# Nanobody substitutions against a cyanobacterial NTF2 family protein

The target is a nuclear transport factor 2 (NTF2) family protein from Cyanophyceae.

Target sequence: MSTPFTQDEINTFVADWYKLLDVHAPLESYKPLIADNFVLTVPEFTVEGWEGFKGWYERAIGLFFDEVHEVKSAEIVGTEGDITQVKVVVRWEASRWIPPAATSDRIIMDAYQTWHLTRSAAGTPAFVKYIVDKAEYAEGSATL

Starting nanobody, numbered sequentially along the chain: EVQLVESGGGLVQAGGSLRLSCVASGITSLSFGSAWYRQPPGNERDWVATITRSSTYYADSVKGRFTVSRDNAKNTLYLQMNSLEPEDTATYYCWDVWFQIWGQGTLVTVSS

Predicted structure:
């Protein structure tokens, strides 16, 4: 029987997740975090499964650099079956360079996200859904 | 799955104009930027113009003559080419920043 995630477990996972993103961690670090039925949704598109995550990640780290994620909040908002639902607000900063521009752009935004997490066989969190619901850009930010 | 298809190329006399189109399919939203490149016969692929949500950029050789634009509702990238010169003869390719894919190219031939 699966035990619901505690808020402390979620807080730890959120910090660990964004640390991996910020350091552009190798793909192997993510494999245990992505469930077989994974769906990633951003306003622009949706990708599915490990291959969807891999493609998204490889493109993201190729385009964005000097990334910083500052977690503003991460709150459990419900549990249904083995799924824990979390609302996350994170400040994301990143540089983006599109060749052959003379300079990079700086993106600064608050991302509002909905996460669906399940326990892996090892008892650790794994994503079933990773949804970016909206972005609110800081004044002067480049936009996606 | 995602495809870019260029069209609008052809033969034109120097001083003339052409409008190229690049239609994106497979995923229906434009991503983080798009670009035009060209490959003159026997040469390497050269950058022509880039468009993002906020800005446009041009190679020096085409500034003032070429205009890149985008119609998000149609998932279409355009290149308006005016005052064409024989040196503009090339196969023109569109390229997507996010998916890092190319179209098949459309040939533009500018006769003197």
């Amino acid at each position: 029987m699966s035990t619901p995630f505690t808020q402390d477990e979620i807080n730890t996972f959120v910090a660990d997740w964004y640390k991996l993103l910020d350091v552009h961690a190798p793909l192997e670090s993510y494999k245990p975090l992505i469930a077989d039925n994974f769906v990633l949704t951003v306003p622009e598109f949706t990708v599915e499964g490990w291959e969807g995550f891999k493609g998204w990640y490889e493109r993201a780290i190729g385009l964005f650099f000097d990334e910083v994620h500052e977690v503003k909040s991460a709150e459990i908002v419900g549990t249904e079956g083995d799924i824990t639902q979390v609302k996350v607000v994170v400040r994301w900063e990143a540089s983006r360079w599109i060749p052959p521009a003379a300079t990079s752009d700086r993106i600064i935004m608050d991302a509002y996200q909905t996460w669906h997490l399940t326990r892996s066989a090892a008892g650790t969190p794994a994503f079933v859904k990773y949804i970016v619901d909206k972005a609110e850009y800081a004044e002067g930010s480049a936009t996606l | 799955e995602v495809q870019l298809v260029e069209s609008g190329g052809g033969l034109v006399q120097a001083g003339g104009s052409l409008r190229l189109s690049c239609v994106a399919s497979g995923i229906t939203s434009l991503s983080f930027g798009s670009a035009w490149y060209r490959q003159p016969p026997g040469n390497e692929r050269d950058w022509v113009a880039t468009i993002t949500r906020s800005s446009t950029y041009y190679a020096d050789s085409v500034k003032g003559r070429f205009t890149v634009s985008r119609d998000n509702a149609k998932n279409t990238l355009y290149l308006q080419m005016n005052s064409l010169e024989p040196e503009d003869t090339a196969t023109y390719y569109c390229w997507d920043v996010w998916f890092q894919i190319w179209g098949q190219g459309t040939l533009v031939t500018v006769s003197s």

All structures and binding effects described here are computed predictions, and none has been measured.

## Design 1: I27G+W98E

In the nanobody, Ile27 of CDR1 has no stable contact with the target, while Trp98 of CDR3 lies against target Phe45 and the helix residues Trp56, Arg59, Ala60 and Leu63. Replacing them with glycine and glutamate is predicted to give worse binding than the parent sequence. No reliable complex emerges. A carboxylate probably suits this largely nonpolar patch poorly, though the glycine may also contribute.

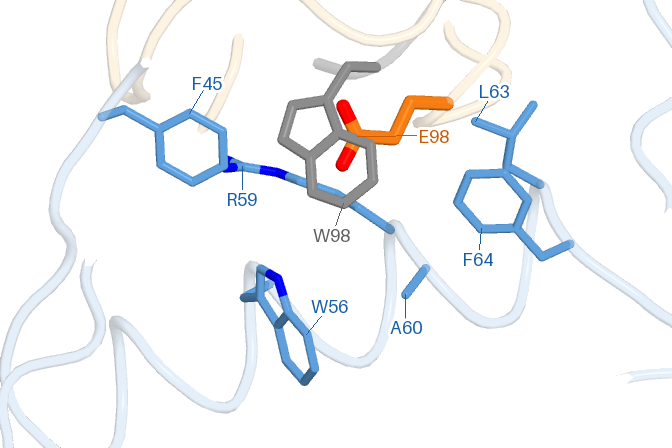
W98E near target Phe45, Trp56, Arg59 and Leu63, with the old side chain gray, the new one orange and target residues blue. Each close-up shows one of several predicted models, with close polar atoms joined by dashes; the text follows the consensus of the predictions, so the two can differ.

## Design 2: F32I+F99V

Nanobody Phe32 (CDR1) touches Leu144, the last target residue, and Phe99 (CDR3) rests on target Arg59. Exchanging both rings for branched aliphatic side chains is expected to hurt. The binding mode becomes uncertain, perhaps because one or both sites need a broad, flat surface.

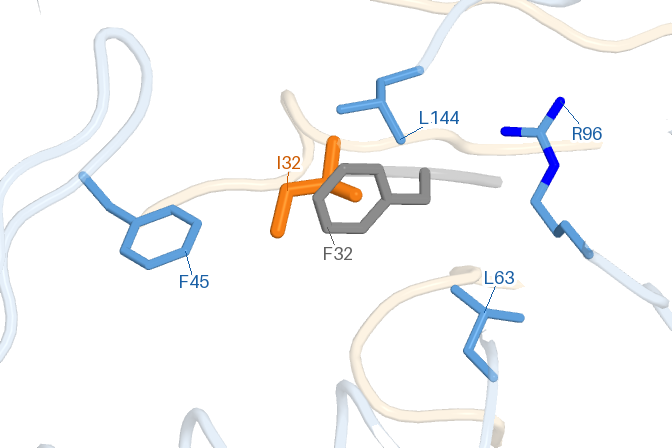
F32I with target Phe45, Leu63, Arg96 and Leu144.

## Design 3: Y57E

Tyr57 in CDR2 only grazes target Asp105. With glutamate here, the nanobody is predicted to bind much better, and this design becomes the parent sequence. Glu57 has no lasting target contact, so the contacts do not explain the gain.

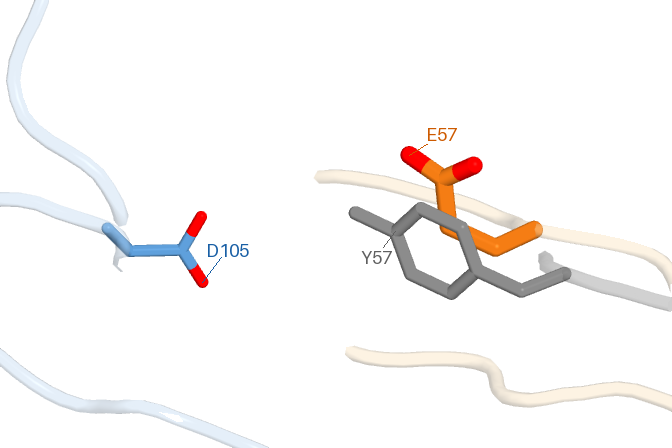
Y57E beside target Asp105.

## Design 4: S54Y

Ser54 in CDR2 hydrogen-bonds to the backbone of target Thr143. The tyrosine variant is far inferior by the score and cannot be placed reliably on the target. A large ring probably cannot fit where the short serine reaches the main chain.

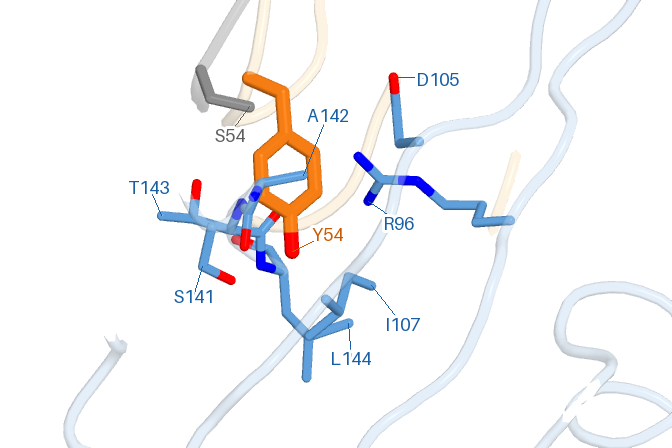
S54Y laid onto the parent sequence's pose, near target Ala142, Thr143 and Leu144.

## Design 5: T50L

Thr50 in CDR2 sits at the fringe of target Ile98 and Pro99. Leucine is expected to hurt considerably. It does settle against Ile98, and nanobody Phe32 picks up target Phe64, so the added nonpolar contacts leave the loss unexplained.

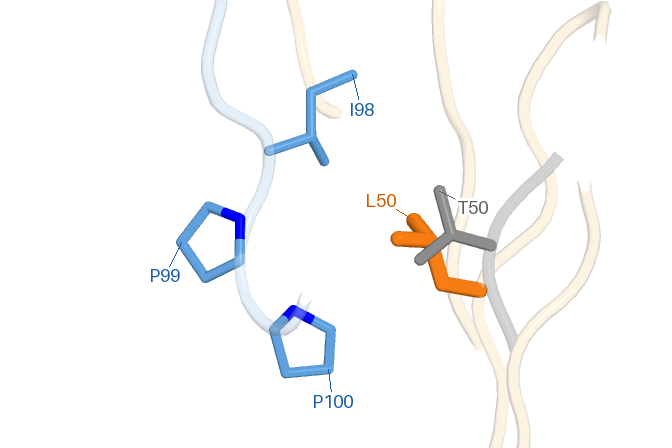
T50L next to target Ile98, Pro99 and Pro100.

## Design 6: F32D+T52K

In the current parent sequence, Phe32 contacts target Glu44, Phe45 and Leu144, while Thr52 (CDR2) brushes target Arg96 and Ile98. The doubly charged variant is predicted to bind worse.

Asp32 forms a salt bridge with Arg96 and touches target Thr143 and Leu144. Lys52 lies along Ile98 and pairs with target Asp105, and nanobody Thr28 reaches Glu44. These exposed ion pairs may not repay the cost of shedding water and losing the ring's contact with Phe45.

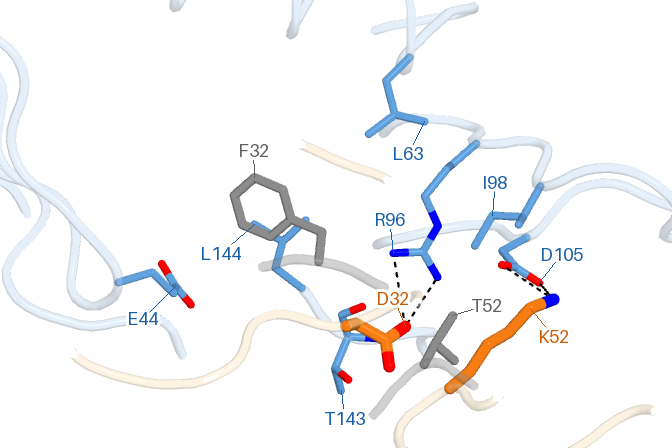
F32D+T52K with target Glu44, Arg96, Ile98, Asp105 and Leu144.

## Design 7: L30I+R53W

Leu30 in CDR1 makes no consistent target contact. Arg53 in CDR2 forms a salt bridge with target Glu44, rests against Leu144 and hydrogen-bonds to that residue's backbone. Predicted binding is much worse for this pair of substitutions, and the complex is poorly defined. A rigid indole may crowd the end of the target chain, but its effect cannot be separated from that of Ile30.

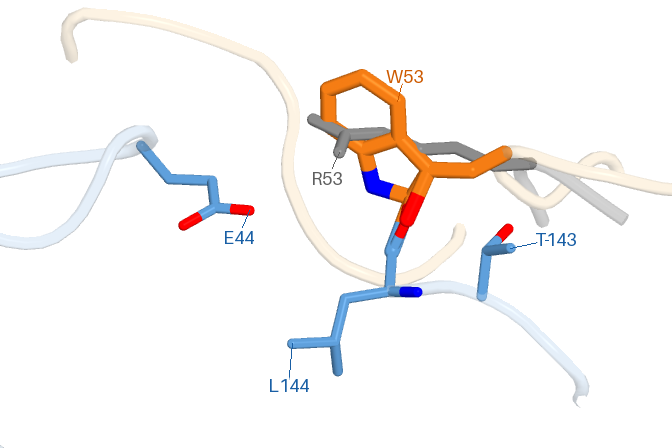
R53W near target Glu44, Thr143 and Leu144.

## Design 8: R53V

Here only nanobody Arg53 changes, the partner of target Glu44 and Leu144. By the score, valine is inferior. It keeps the nonpolar contact with Leu144 but loses the salt bridge and the hydrogen bond, apparently gaining nothing in exchange.

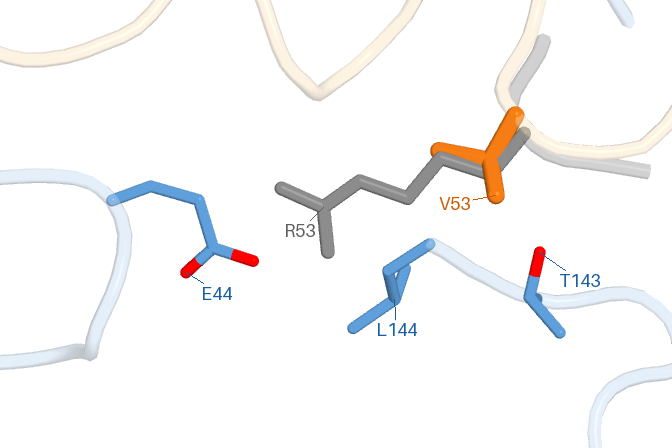
R53V with target Glu44, Thr143 and Leu144.

## Design 9: I27T+T52A

Nanobody Ile27 now skims target Glu44, and Thr52 is marginally in touch with target Arg96 and Ile98. Threonine and alanine in their places are expected to hurt badly. No dependable binding geometry results. Such faint contacts do not account for the loss, and either residue might instead support the shape of its loop.

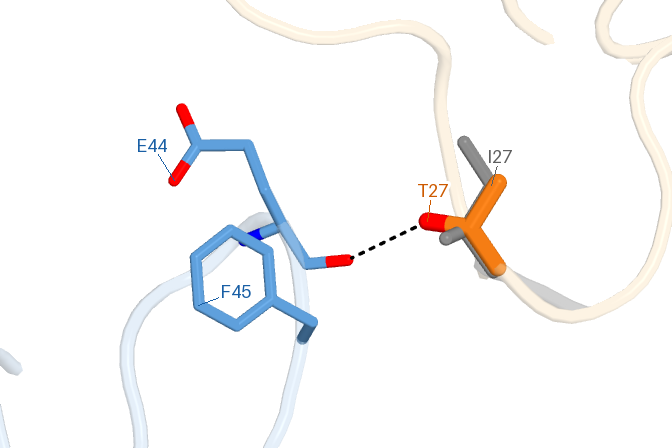
I27T near target Glu44 and Phe45.

## Design 10: F32Y+F99W

Nanobody Phe32 lies against target Glu44, Phe45 and Leu144, and Phe99 against target Phe45 and Arg59. This design is predicted to bind better, and both substitutions enter the parent sequence.

Tyr32 retains the ring's contacts and adds a hydrogen bond to Glu44, while Trp99 presents a larger face to Phe45 and Arg59. Keeping both sites aromatic probably preserves the fit while extending it, although neither substitution is tested alone.

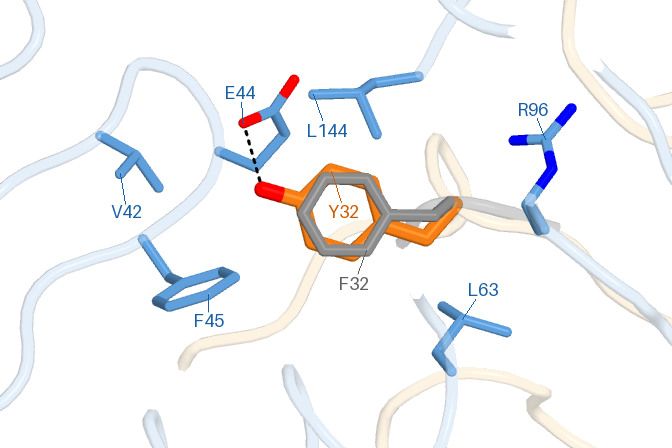
F32Y with target Glu44, Phe45 and Leu144.

## Design 11: T28R+W98K

Thr28 in CDR1 has a glancing contact with target Glu44, and nanobody Trp98 covers target Phe45 and the helix face from Trp56 to Leu63. With both made basic, the design is predicted to bind far worse and has no well-defined placement. As in design 1, a charge replaces the ring, plausibly leaving the nonpolar patch uncovered. Lysine may also be repelled by target Arg59.

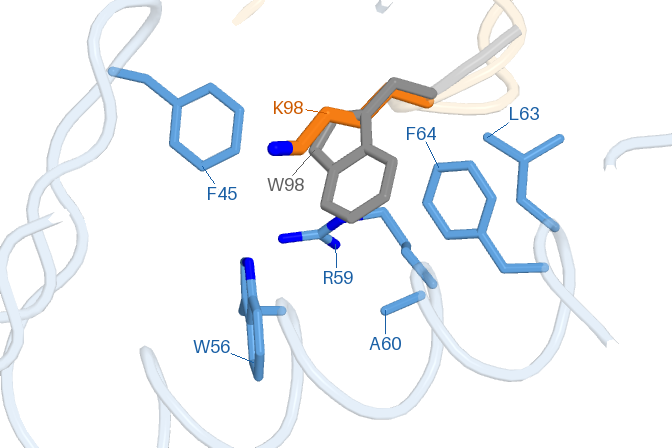
W98K laid onto the parent sequence's pose, among target Phe45, Trp56, Arg59 and Leu63.

## Design 12: R53I+V97R

Nanobody Arg53 pairs with target Glu44 and touches Leu144, while Val97 in CDR3 contacts target Leu63 and Ile98. The combination is much inferior by the score, with no trustworthy model of the complex. Isoleucine may share valine's shortcoming at position 53, and Arg97 would put a long, charged side chain against hydrophobic partners.

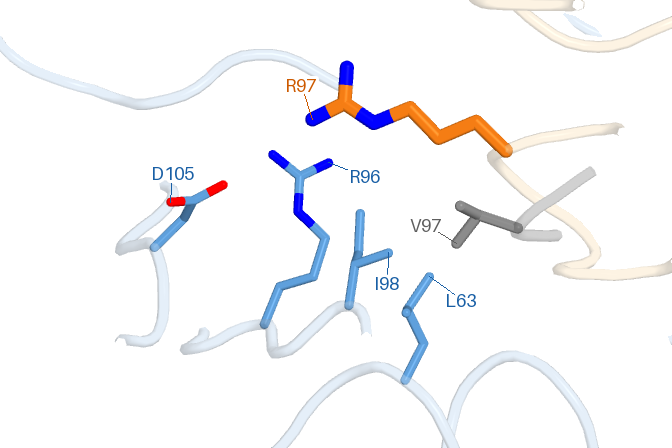
V97R near target Leu63, Arg96 and Ile98.

## Design 13: S54Y

This substitution recurs in the updated parent sequence, where Ser54 touches target Ala142 and hydrogen-bonds to the Thr143 backbone. Tyrosine is again expected to hurt greatly, leaving the nanobody's position uncertain. The same result in two backgrounds suggests that this site has little room.

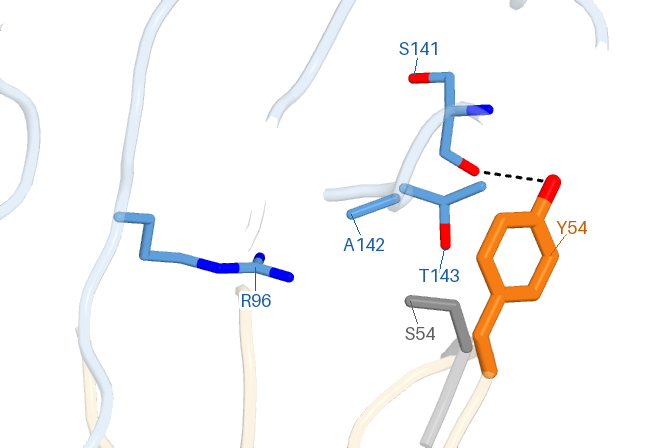
S54Y with target Arg96, Ala142 and Thr143.

## Design 14: S31F+R53F

Ser31 in CDR1 lightly touches target Glu44 and Leu144, the same residues that nanobody Arg53 engages. Phenylalanine at both positions is predicted to bind much worse.

Phe31 contacts Glu44 and target Phe45, and Phe53 contacts target Thr143 and Leu144. Nanobody Tyr32 shifts toward target Leu63, losing Phe45 and Glu44, including its hydrogen bond. The new rings appear to displace a well-placed residue, and the Arg53 salt bridge is gone too.

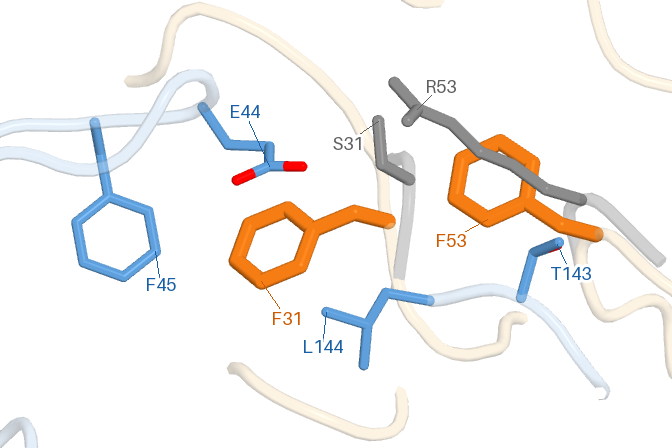
S31F+R53F with target Glu44, Phe45, Thr143 and Leu144.

## Design 15: R53G+W98F

Nanobody Arg53 bridges to target Glu44 and leans on Leu144, and Trp98 spans target Phe45, Trp56, Arg59, Ala60 and Leu63. Glycine and phenylalanine together are expected to help, and both are carried into the parent sequence.

Phe98 keeps all of the tryptophan's partners. Gly53 gives up the salt bridge, but its backbone hydrogen-bonds to target Thr143 and to the Leu144 main chain. Nanobody Tyr32, Thr50 and Thr52 also gain firm contact with target Phe64, Ile98 and Arg96, respectively. Glycine may let CDR2 approach more closely than the hydrophobic replacements do, although the gain cannot be assigned to either substitution alone.

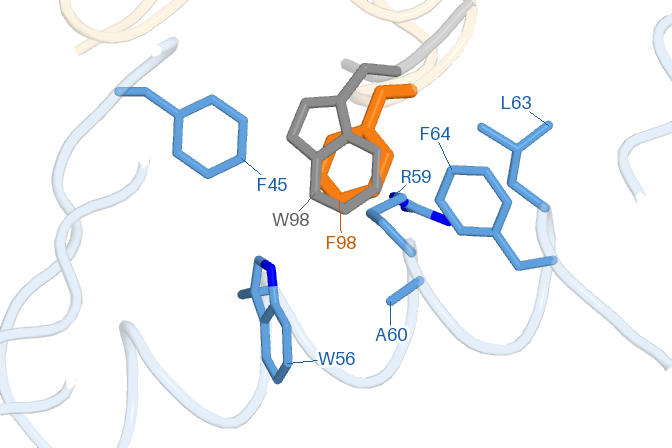
W98F against target Phe45, Trp56, Arg59, Ala60 and Leu63.

## Design 16: S31T+T52V

Nanobody Ser31 now rests on target Glu44, and Thr52 on target Arg96. These conservative substitutions yield a design that is far inferior by the score.

Val52 touches both Arg96 and target Ile98, but Thr31 only brushes Glu44 and Leu144. Nanobody Gly53 loses its hydrogen bonds to the end of the target chain, and Thr50 loses Ile98. Small changes in shape or polarity seem enough to unseat CDR2.

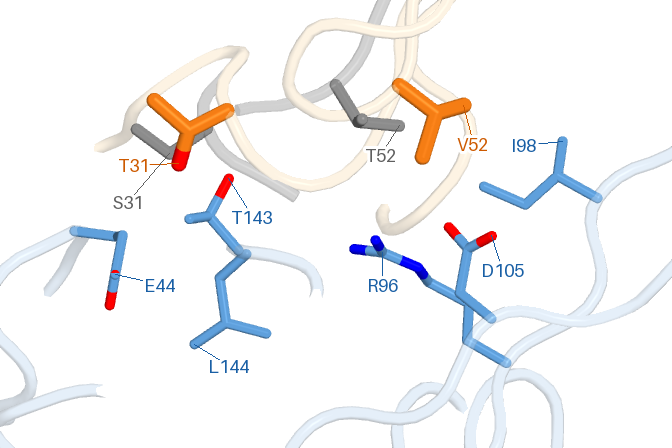
S31T+T52V with target Glu44, Arg96, Ile98 and Leu144.

## Design 17: S54R+V97L

Nanobody Ser54 nestles against target Ala142 and Thr143, with hydrogen bonds to the latter, while Val97 touches target Leu63 and Ile98. The variant is predicted to bind much worse.

Leu97 keeps valine's partners, but Arg54 only grazes Thr143. Nanobody Tyr32 loses target Phe64, Thr50 loses Ile98, and Thr52 moves from Arg96 to Ile98. As with tyrosine, bulk at position 54 is the likely cause, though Leu97 may contribute.

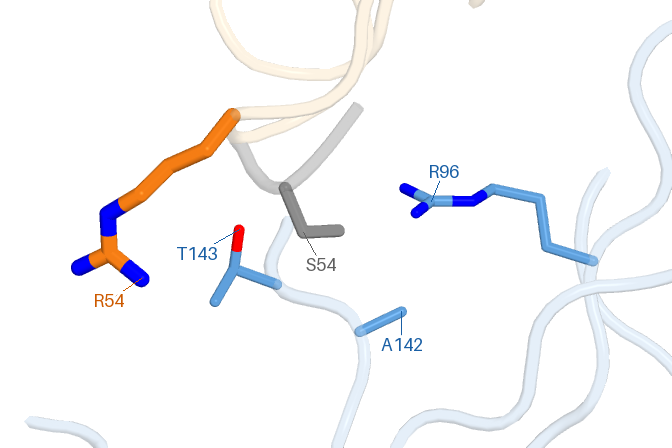
S54R near target Arg96, Ala142 and Thr143.

## Final sequence and target preferences

Design 15 is the best overall. It carries F32Y+R53G+Y57E+W98F+F99W and is predicted to bind much better than the starting nanobody, with a confidently modelled interface.

Final nanobody: EVQLVESGGGLVQAGGSLRLSCVASGITSLSYGSAWYRQPPGNERDWVATITGSSTEYADSVKGRFTVSRDNAKNTLYLQMNSLEPEDTATYYCWDVFWQIWGQGTLVTVSS

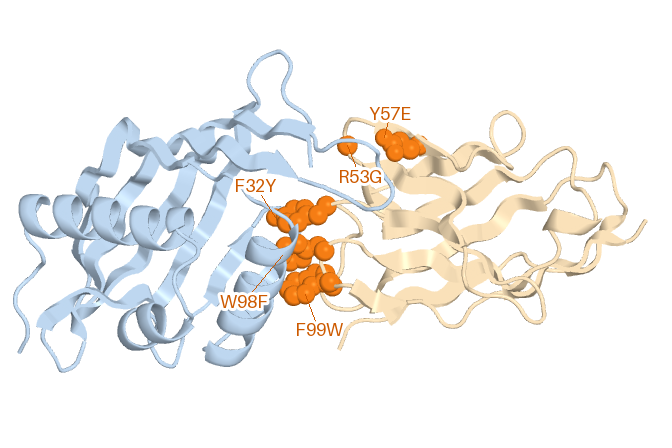
The final complex, with the target pale blue, the nanobody pale orange and the side chains that differ from the start as orange spheres.

The predictions favor aromatic residues at nanobody positions 98 and 99, covering target Phe45 and the helix around Trp56 and Arg59. Beside them, a compact valine at 97 meets target Leu63 and Ile98. At position 32, tyrosine combines ring contacts to target Phe45, Phe64 and Leu144 with a hydrogen bond to Glu44.

At the target's chain end, the models prefer small residues that bond with the main chain: Gly53 and Ser54, supported by Thr50 and Thr52. Framework Arg70 also bonds to the Leu144 backbone, and framework Trp47 rests on target Pro100. Glutamate is favored over tyrosine at nanobody position 57 for reasons the contacts do not reveal.

The predictions argue against bulk at nanobody position 54, hydrophobic side chains at 53 and leucine at 50. Designs with charges at 32, 97 or 98 also fare poorly, though each includes a second substitution. Extra contacts or salt bridges alone do not ensure better predicted binding, especially when existing aromatic contacts or backbone hydrogen bonds are lost.